Interviewer: This site on the barnase inhibitor puts a cluster of aspartates beside aromatic side chains and exposed loop backbone. How does a nanobody satisfy charge, shape and hydrogen bonding all at once?

The target sequence is: MEKTFSFTINGDHINNIGDFYKEINRLFMQDEDWKIGQSLDALDDLFYGGFGAHKSMEKFDLIWTNINKSKEVLGLETTIAYYQDKLSKPEQYSSEFAKSKLLALEQGMGQTYFEIIMEIIQSHKSINFIPN

The starting nanobody is: QVQLVESGGGLVQPGGSLRLSCAASGFTFSKSVMTWVRQAPGKGPEWIATILRKGKALYDDSTKGRFTISRDNAKNTLYLQMTSLKPEDTALYYCAKEKNGLPSRGNLDFEYRGPGTQVTVSS

Predicted complex (target, then binder):
Amino acid sequence: MEKTFSFTINGDHINNIGDFYKEINRLFMQDEDWKIGQSLDALDDLFYGGFGAHKSMEKFDLIWTNINKSKEVLGLETTIAYYQDKLSKPEQYSSEFAKSKLLALEQGMGQTYFEIIMEIIQSHKSINFIPN
Amino acid sequence: QVQLVESGGGLVQPGGSLRLSCAASGFTFSKSVMTWVRQAPGKGPEWIATILRKGKALYDDSTKGRFTISRDNAKNTLYLQMTSLKPEDTALYYCAKEKNGLPSRGNLDFEYRGPGTQVTVSS
């Protein structure tokens, strides 16, 4: 029988943004001599392919267990704190970019961190996404 | 050894256009995320645009629609096409290689950066 390639994000282990990337690196980057950082654009680049455990797969299943917990823990409060932390580090991150994102969230027009992750996943046709 | 060498800067009138180039060597360009940053005299560095390995471009809002980042992996070259230039675009423009796994809109903490090319927009 042909083996089905799948990766399971264990939502039980995700309590913050850092835990999410720890899970992603565990699943995709174990055979690499480097890891992706805590960056949505790095996540997008990972799913594009060319490195990582999935680099030779045309399609794979991405299962996210206990996804409702992840939606909550990567929700609005976490997203606001994320951009506030970036504001405190102007030598490492553009203050104008972070302020713009915070303003959008205050006006009810921004996306939560979880929503951006889902948009990234859904933009990659190689991924068969399976929420649980 | 890693080198990033920018070119294409110069003096241009308001409303004009310039195309900046960044020639890269000493690393695998096609596996790298690349960024343009500018710095005006007496001001801090300002993130302009980042291009991912797949060619997806990310832009700061202030230059979106006027500037276009692109890459040619066969030539190991990064580009910034600038149009509708304004006096406030006057700055030193430099390219940078992002640290592996750290590309992020607004990031200023780079692995390598070039010496830059001057763009001056003046009547």

Designer: We can compare variants, each against the current lead, meaning the best design so far. Every structure and outcome here comes from computation, and none reflects a measured affinity. Residues are numbered sequentially along each chain, without an antibody numbering scheme, and mutations are always in the nanobody.

Interviewer: The first step pairs L102I with D109N, both in CDR3. What happens?

Designer: The pair comes out level in the prediction, so the start remains the current lead. L102 only grazes the target's G37 and S39, and D109 grazes its Q92. The variant cannot be placed reliably, so its contacts don't explain the tie.

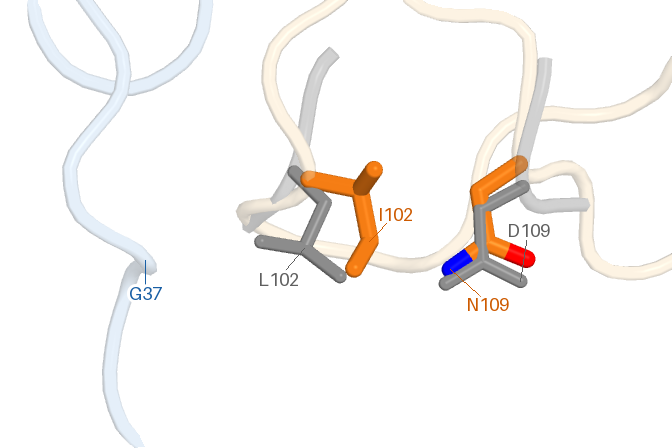
L102I and D109N with target G37, showing old side chains in gray, new ones in orange and the target's residues in blue. Each close-up shows one of several predicted models, with close polar atoms joined by dashes; the description keeps to bonds found in a majority of the models.

Interviewer: What about G101Y in the same loop?

Designer: It comes out behind. G101 makes a hydrogen bond from its backbone to that of target G37. There is no dependable model of the tyrosine variant, but where two main chains approach so closely, a large ring may not fit.

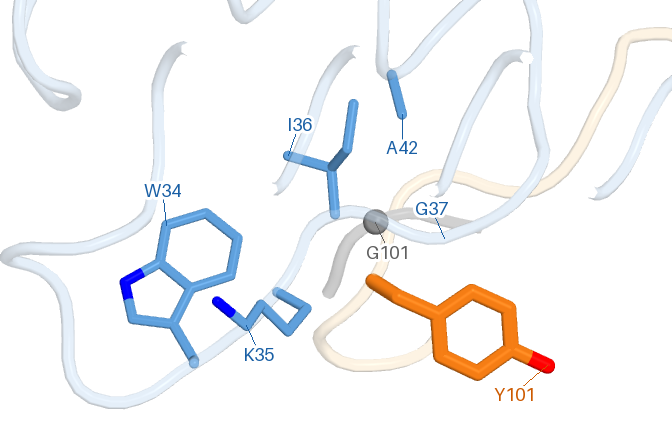
G101Y beside target W34, K35, I36, G37 and A42.

Interviewer: And L52F, over in CDR2?

Designer: The prediction is essentially unchanged, and leucine stays. L52 brushes the target's D41 and D45, while phenylalanine rests against both. The added contact brings no clear benefit, perhaps because a ring here covers carboxylates without replacing the water they lose.

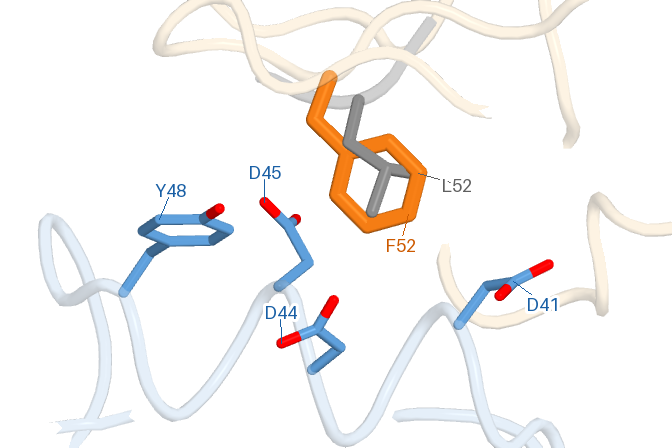
L52F with target D41, D44, D45 and Y48.

Interviewer: How do G101L and L108F fare together in CDR3?

Designer: They fall behind the current lead. G101 has its backbone bond to target G37, and L108 both lies against target Q92 and bonds to its backbone. The new contacts are uncertain. Crowding at 101 would fit the tyrosine result, but either mutation could be responsible.

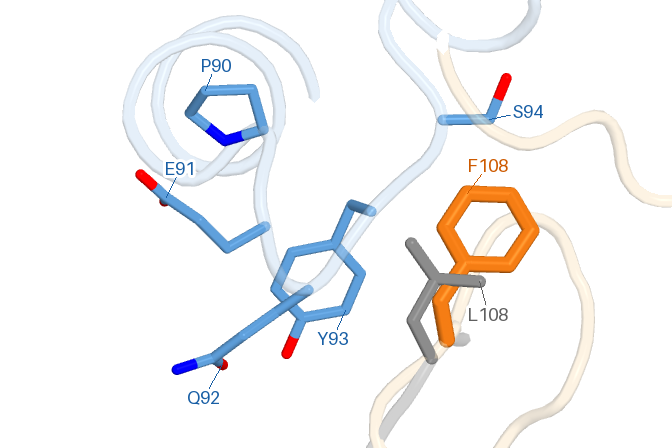
L108F alongside target P90, E91, Q92, Y93 and S94.

Interviewer: What does L108P do alone?

Designer: Proline comes out behind in the prediction. It has no amide hydrogen and restricts the backbone, so it may disturb the main-chain pairing and packing that leucine has with target Q92. That is an inference, since the variant's position is unresolved.

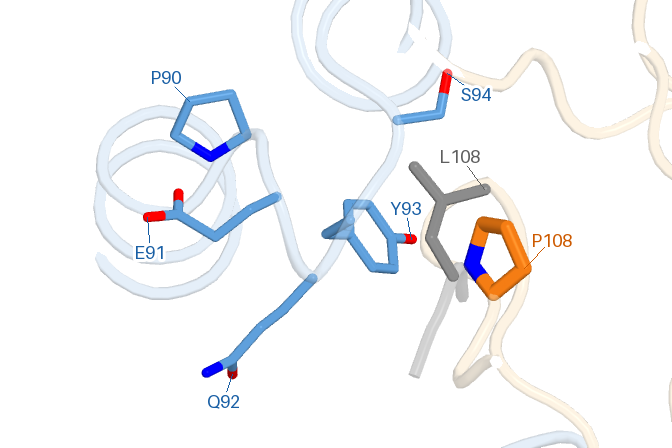
L108P overlaid on the earlier design's pose, with target residues P90 through S94.

Interviewer: Staying in CDR3, what about R105I?

Designer: That one also lands behind. R105 forms a salt bridge with target D41, lies against D41 and F97, and makes backbone hydrogen bonds to D41 and Y93. Arginine suits this mixed surface, with a charged tip for the acid and a long stem for packing. Isoleucine gives no trustworthy pose, and presumably lacks the charge and reach needed.

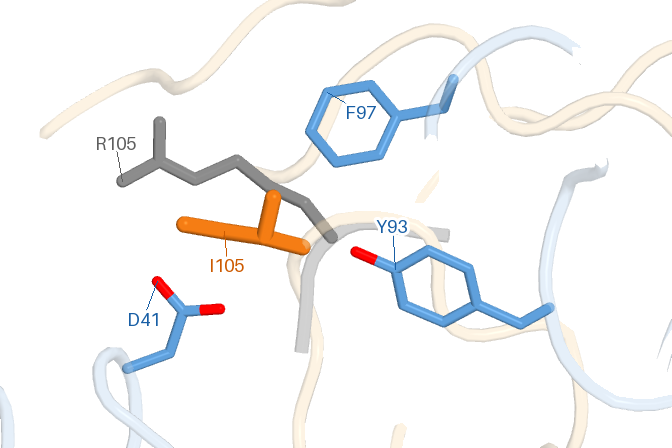
R105I with target D41, Y93 and F97.

Interviewer: The next step combines the CDR3 neighbours L102M and P103F. How does it compare?

Designer: It comes out ahead in the prediction, and both mutations enter the current lead. P103 sits against target A42. Phenylalanine keeps that contact and the backbone hydrogen bond to target S39, while spreading onto D41 and D45. M102 only skims target G37, where leucine skims G37 and S39. The ring's broader coverage is a plausible explanation, though the two mutations aren't separated.

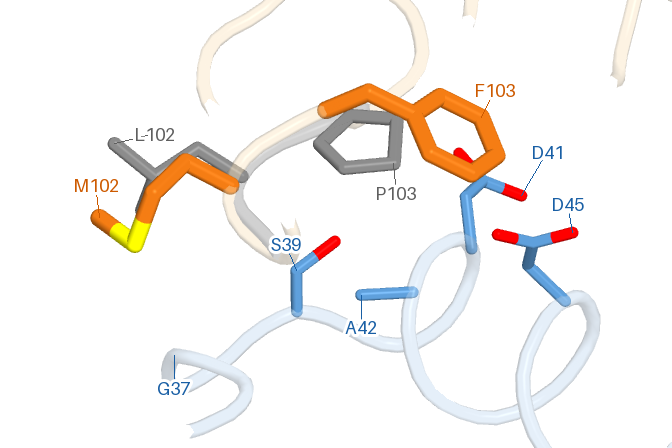
P103F and L102M with target G37, S39, D41, A42 and D45.

Interviewer: From that design, what does G106L do, further along CDR3?

Designer: It comes out far behind. G106 pairs its backbone with that of target S94. The leucine variant has no reliable placement, but a side chain here could obstruct that approach or disfavor a bend that glycine takes easily.

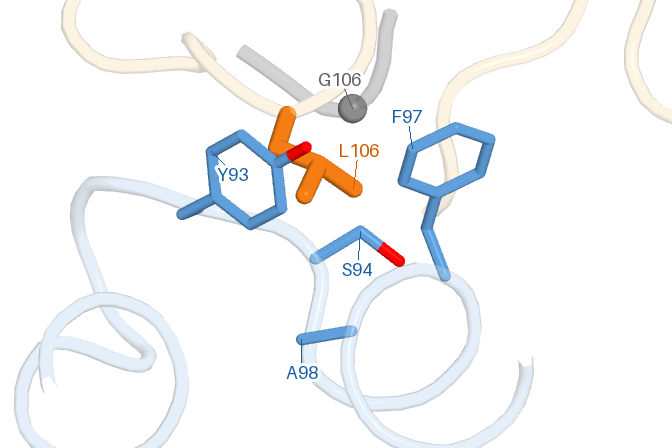
G106L superimposed on the earlier design's pose, near target Y93, S94, F97 and A98.

Interviewer: And S104K, in the middle of the loop?

Designer: The prediction puts it far behind. Serine makes only glancing contact with the target's S39, D41 and Y93. Lysine might seem a natural partner for an aspartate, yet no convincing complex emerges. There may be too little room for a long side chain, whatever its charge.

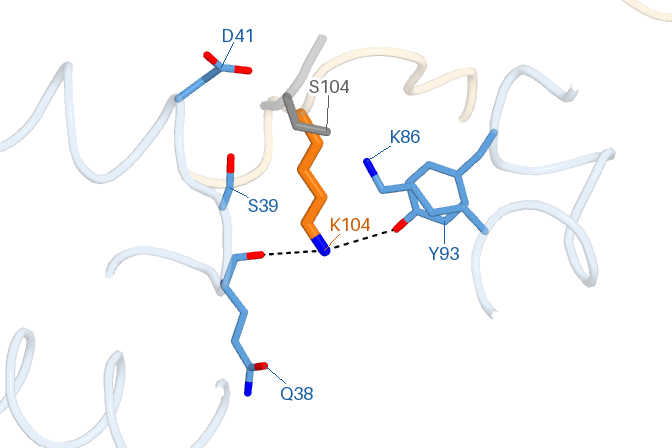
S104K among target Q38, S39, D41, K86 and Y93.

Interviewer: Back in CDR2, how does R53Y do?

Designer: It trails by a wide margin. In the current lead, R53 forms a salt bridge with target D45 and leans on target F51. Tyrosine could in principle meet an aromatic neighbour, but it cannot supply the positive charge. Losing that pairing is the likely cost, although the new contacts are unknown.

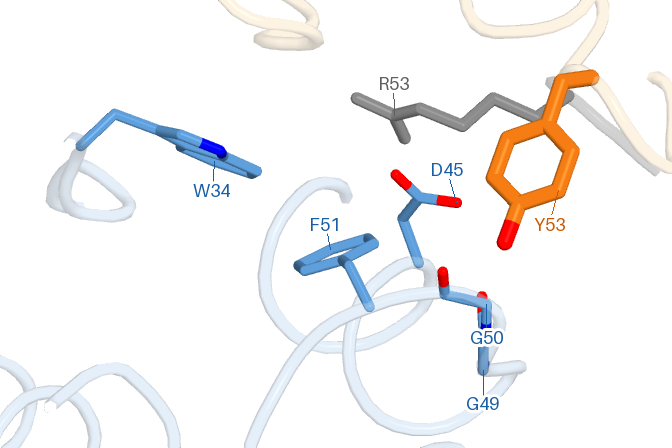
R53Y laid onto the earlier design's pose, with target W34, D45, G49, G50 and F51.

Interviewer: What about N100F with R105H, both in CDR3?

Designer: Together they come out far behind, with no settled pose. N100 rests on target W34, and R105 engages target D41, Y93 and F97. Histidine is shorter than arginine and mostly neutral, so it probably cannot keep the salt bridge. The phenylalanine's share can't be separated out.

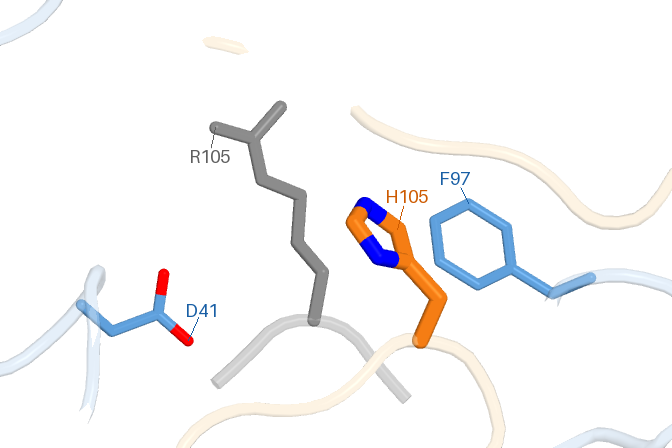
R105H with target D41 and F97.

Interviewer: Suppose K56Y in CDR2 accompanies R105V in CDR3?

Designer: That variant is far behind in the prediction too. K56 pairs with the charge of target D44 and lies against Y48, while R105 pairs with target D41. Neither replacement can form a salt bridge, which may explain the result, but the geometry is uncertain and neither mutation is isolated.

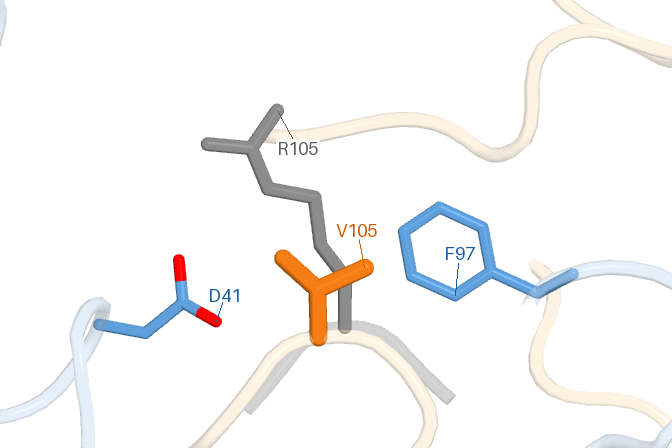
R105V beside target D41 and F97.

Interviewer: And L52V in CDR2 with S104R in CDR3?

Designer: This step drops far behind the current lead. L52 now sits against target D45, and S104 lightly meets target S39, D41 and Y93. Without a credible pose, I can only infer that arginine crowds the loop as lysine may, or that the shorter valine gives up useful packing.

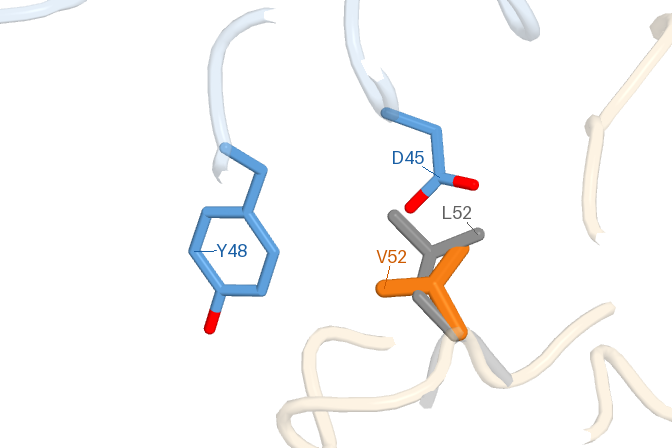
L52V placed on the earlier design's pose, with target D45 and Y48.

Interviewer: How does S104G compare?

Designer: It comes out far ahead in the prediction and joins the current lead. Glycine itself only grazes target D41, dropping serine's faint contacts with S39 and Y93. Nearby, though, the nanobody's M102 now settles against target G37, Q38 and S39, while its L52 no longer presses on target D45. Removing the side chain may give CDR3 the room or flexibility to seat better, which also fits the lysine and arginine results.

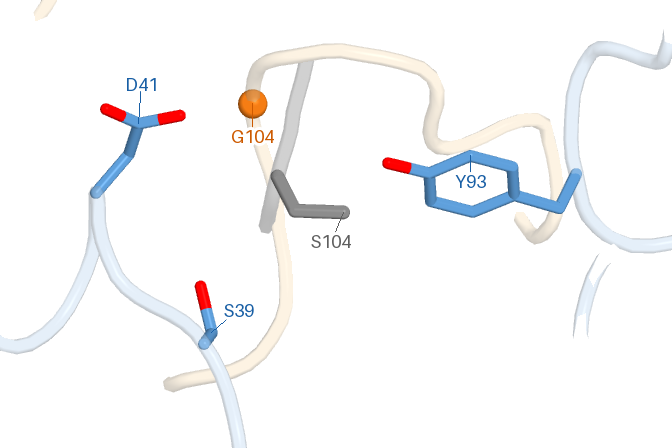
S104G with target S39, D41 and Y93.

Interviewer: What follows from N100G and F103V in that loop?

Designer: The pair ends up far behind. Glycine keeps only a trace of N100's contact with target W34. Valine retains the backbone bond to target S39, but meets Y93 in place of D41, A42 and D45. The nanobody's M102 also loses its packing against target Q38 and S39. The loop appears less well seated, and either mutation could contribute.

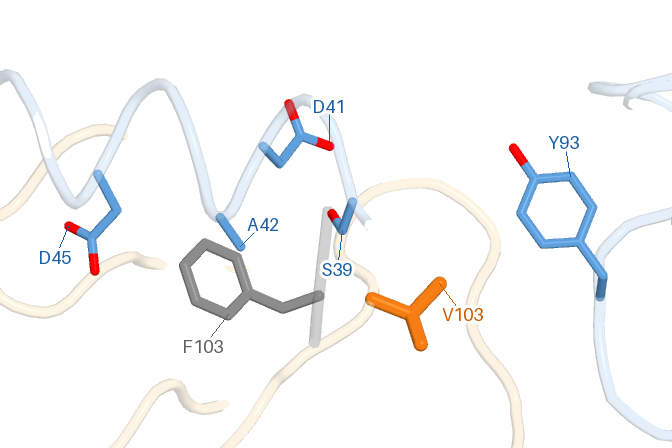
F103V with target S39, D41, A42, D45 and Y93.

Interviewer: And F103V combined with K56F in CDR2?

Designer: Again the prediction places the variant far behind. K56F removes the charge that pairs with target D44, and F103V removes the ring covering target D41, A42 and D45. The new contacts can't be assigned with confidence. Both variants with valine at 103 fare poorly, which suggests the ring matters, but each carries another mutation.

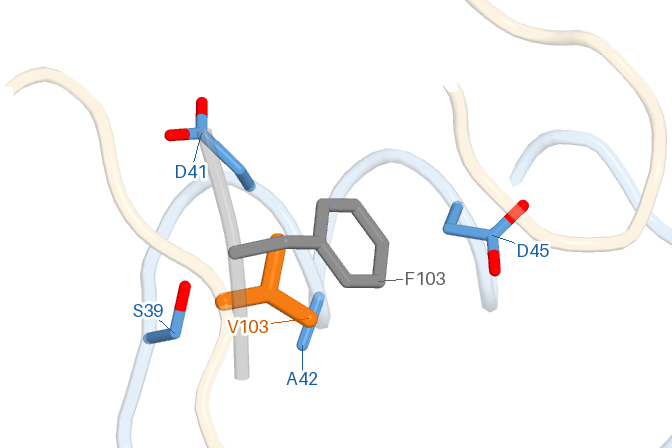
F103V near target S39, D41, A42 and D45.

Interviewer: Which design is best overall?

Designer: The one carrying L102M, P103F and S104G. It comes out far ahead of the start in the prediction, and its interface is modelled with confidence.

Its sequence is: QVQLVESGGGLVQPGGSLRLSCAASGFTFSKSVMTWVRQAPGKGPEWIATILRKGKALYDDSTKGRFTISRDNAKNTLYLQMTSLKPEDTALYYCAKEKNGMFGRGNLDFEYRGPGTQVTVSS

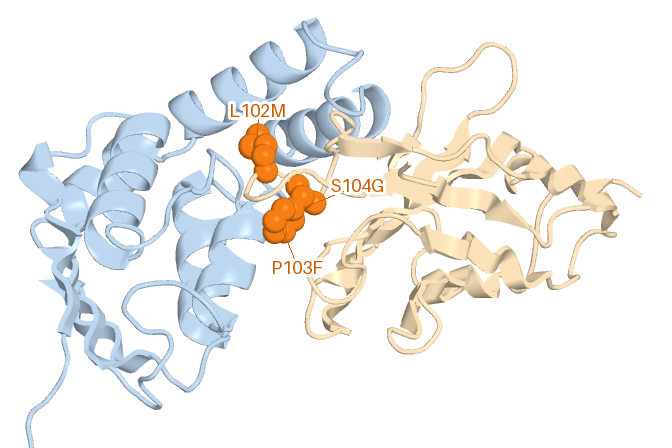
The whole final complex, with the target in pale blue, the nanobody in pale orange and side chains that differ from the start as orange spheres.

Interviewer: So what does this target want from a binder?

Designer: The predictions favor long, positive side chains placed to meet its aspartates: R53 for target D45, K56 for D44 and R105 for D41. Single mutations support both arginines, whereas K56 changes only in pairs.

They also favor a CDR3 that lies close to the target, with G101, G106 and L108 bonding to the backbones of target G37, S94 and Q92. Glycine is preferred at 104, next to the hydrophobic M102 along target G37 to S39 and the aromatic F103 across target D41, A42 and D45. Around these, the nanobody's W47, K54, L58 and N100 rest on target F97, Y48, D41 and W34 respectively, though their individual importance is untested.

The predictions argue against bulk at 101, 104 or 106, proline at 108, and neutral replacements for the salt-bridging residues. Even on this acidic surface, they favor positive charge only where the side chain appears to have both a partner and room to reach it.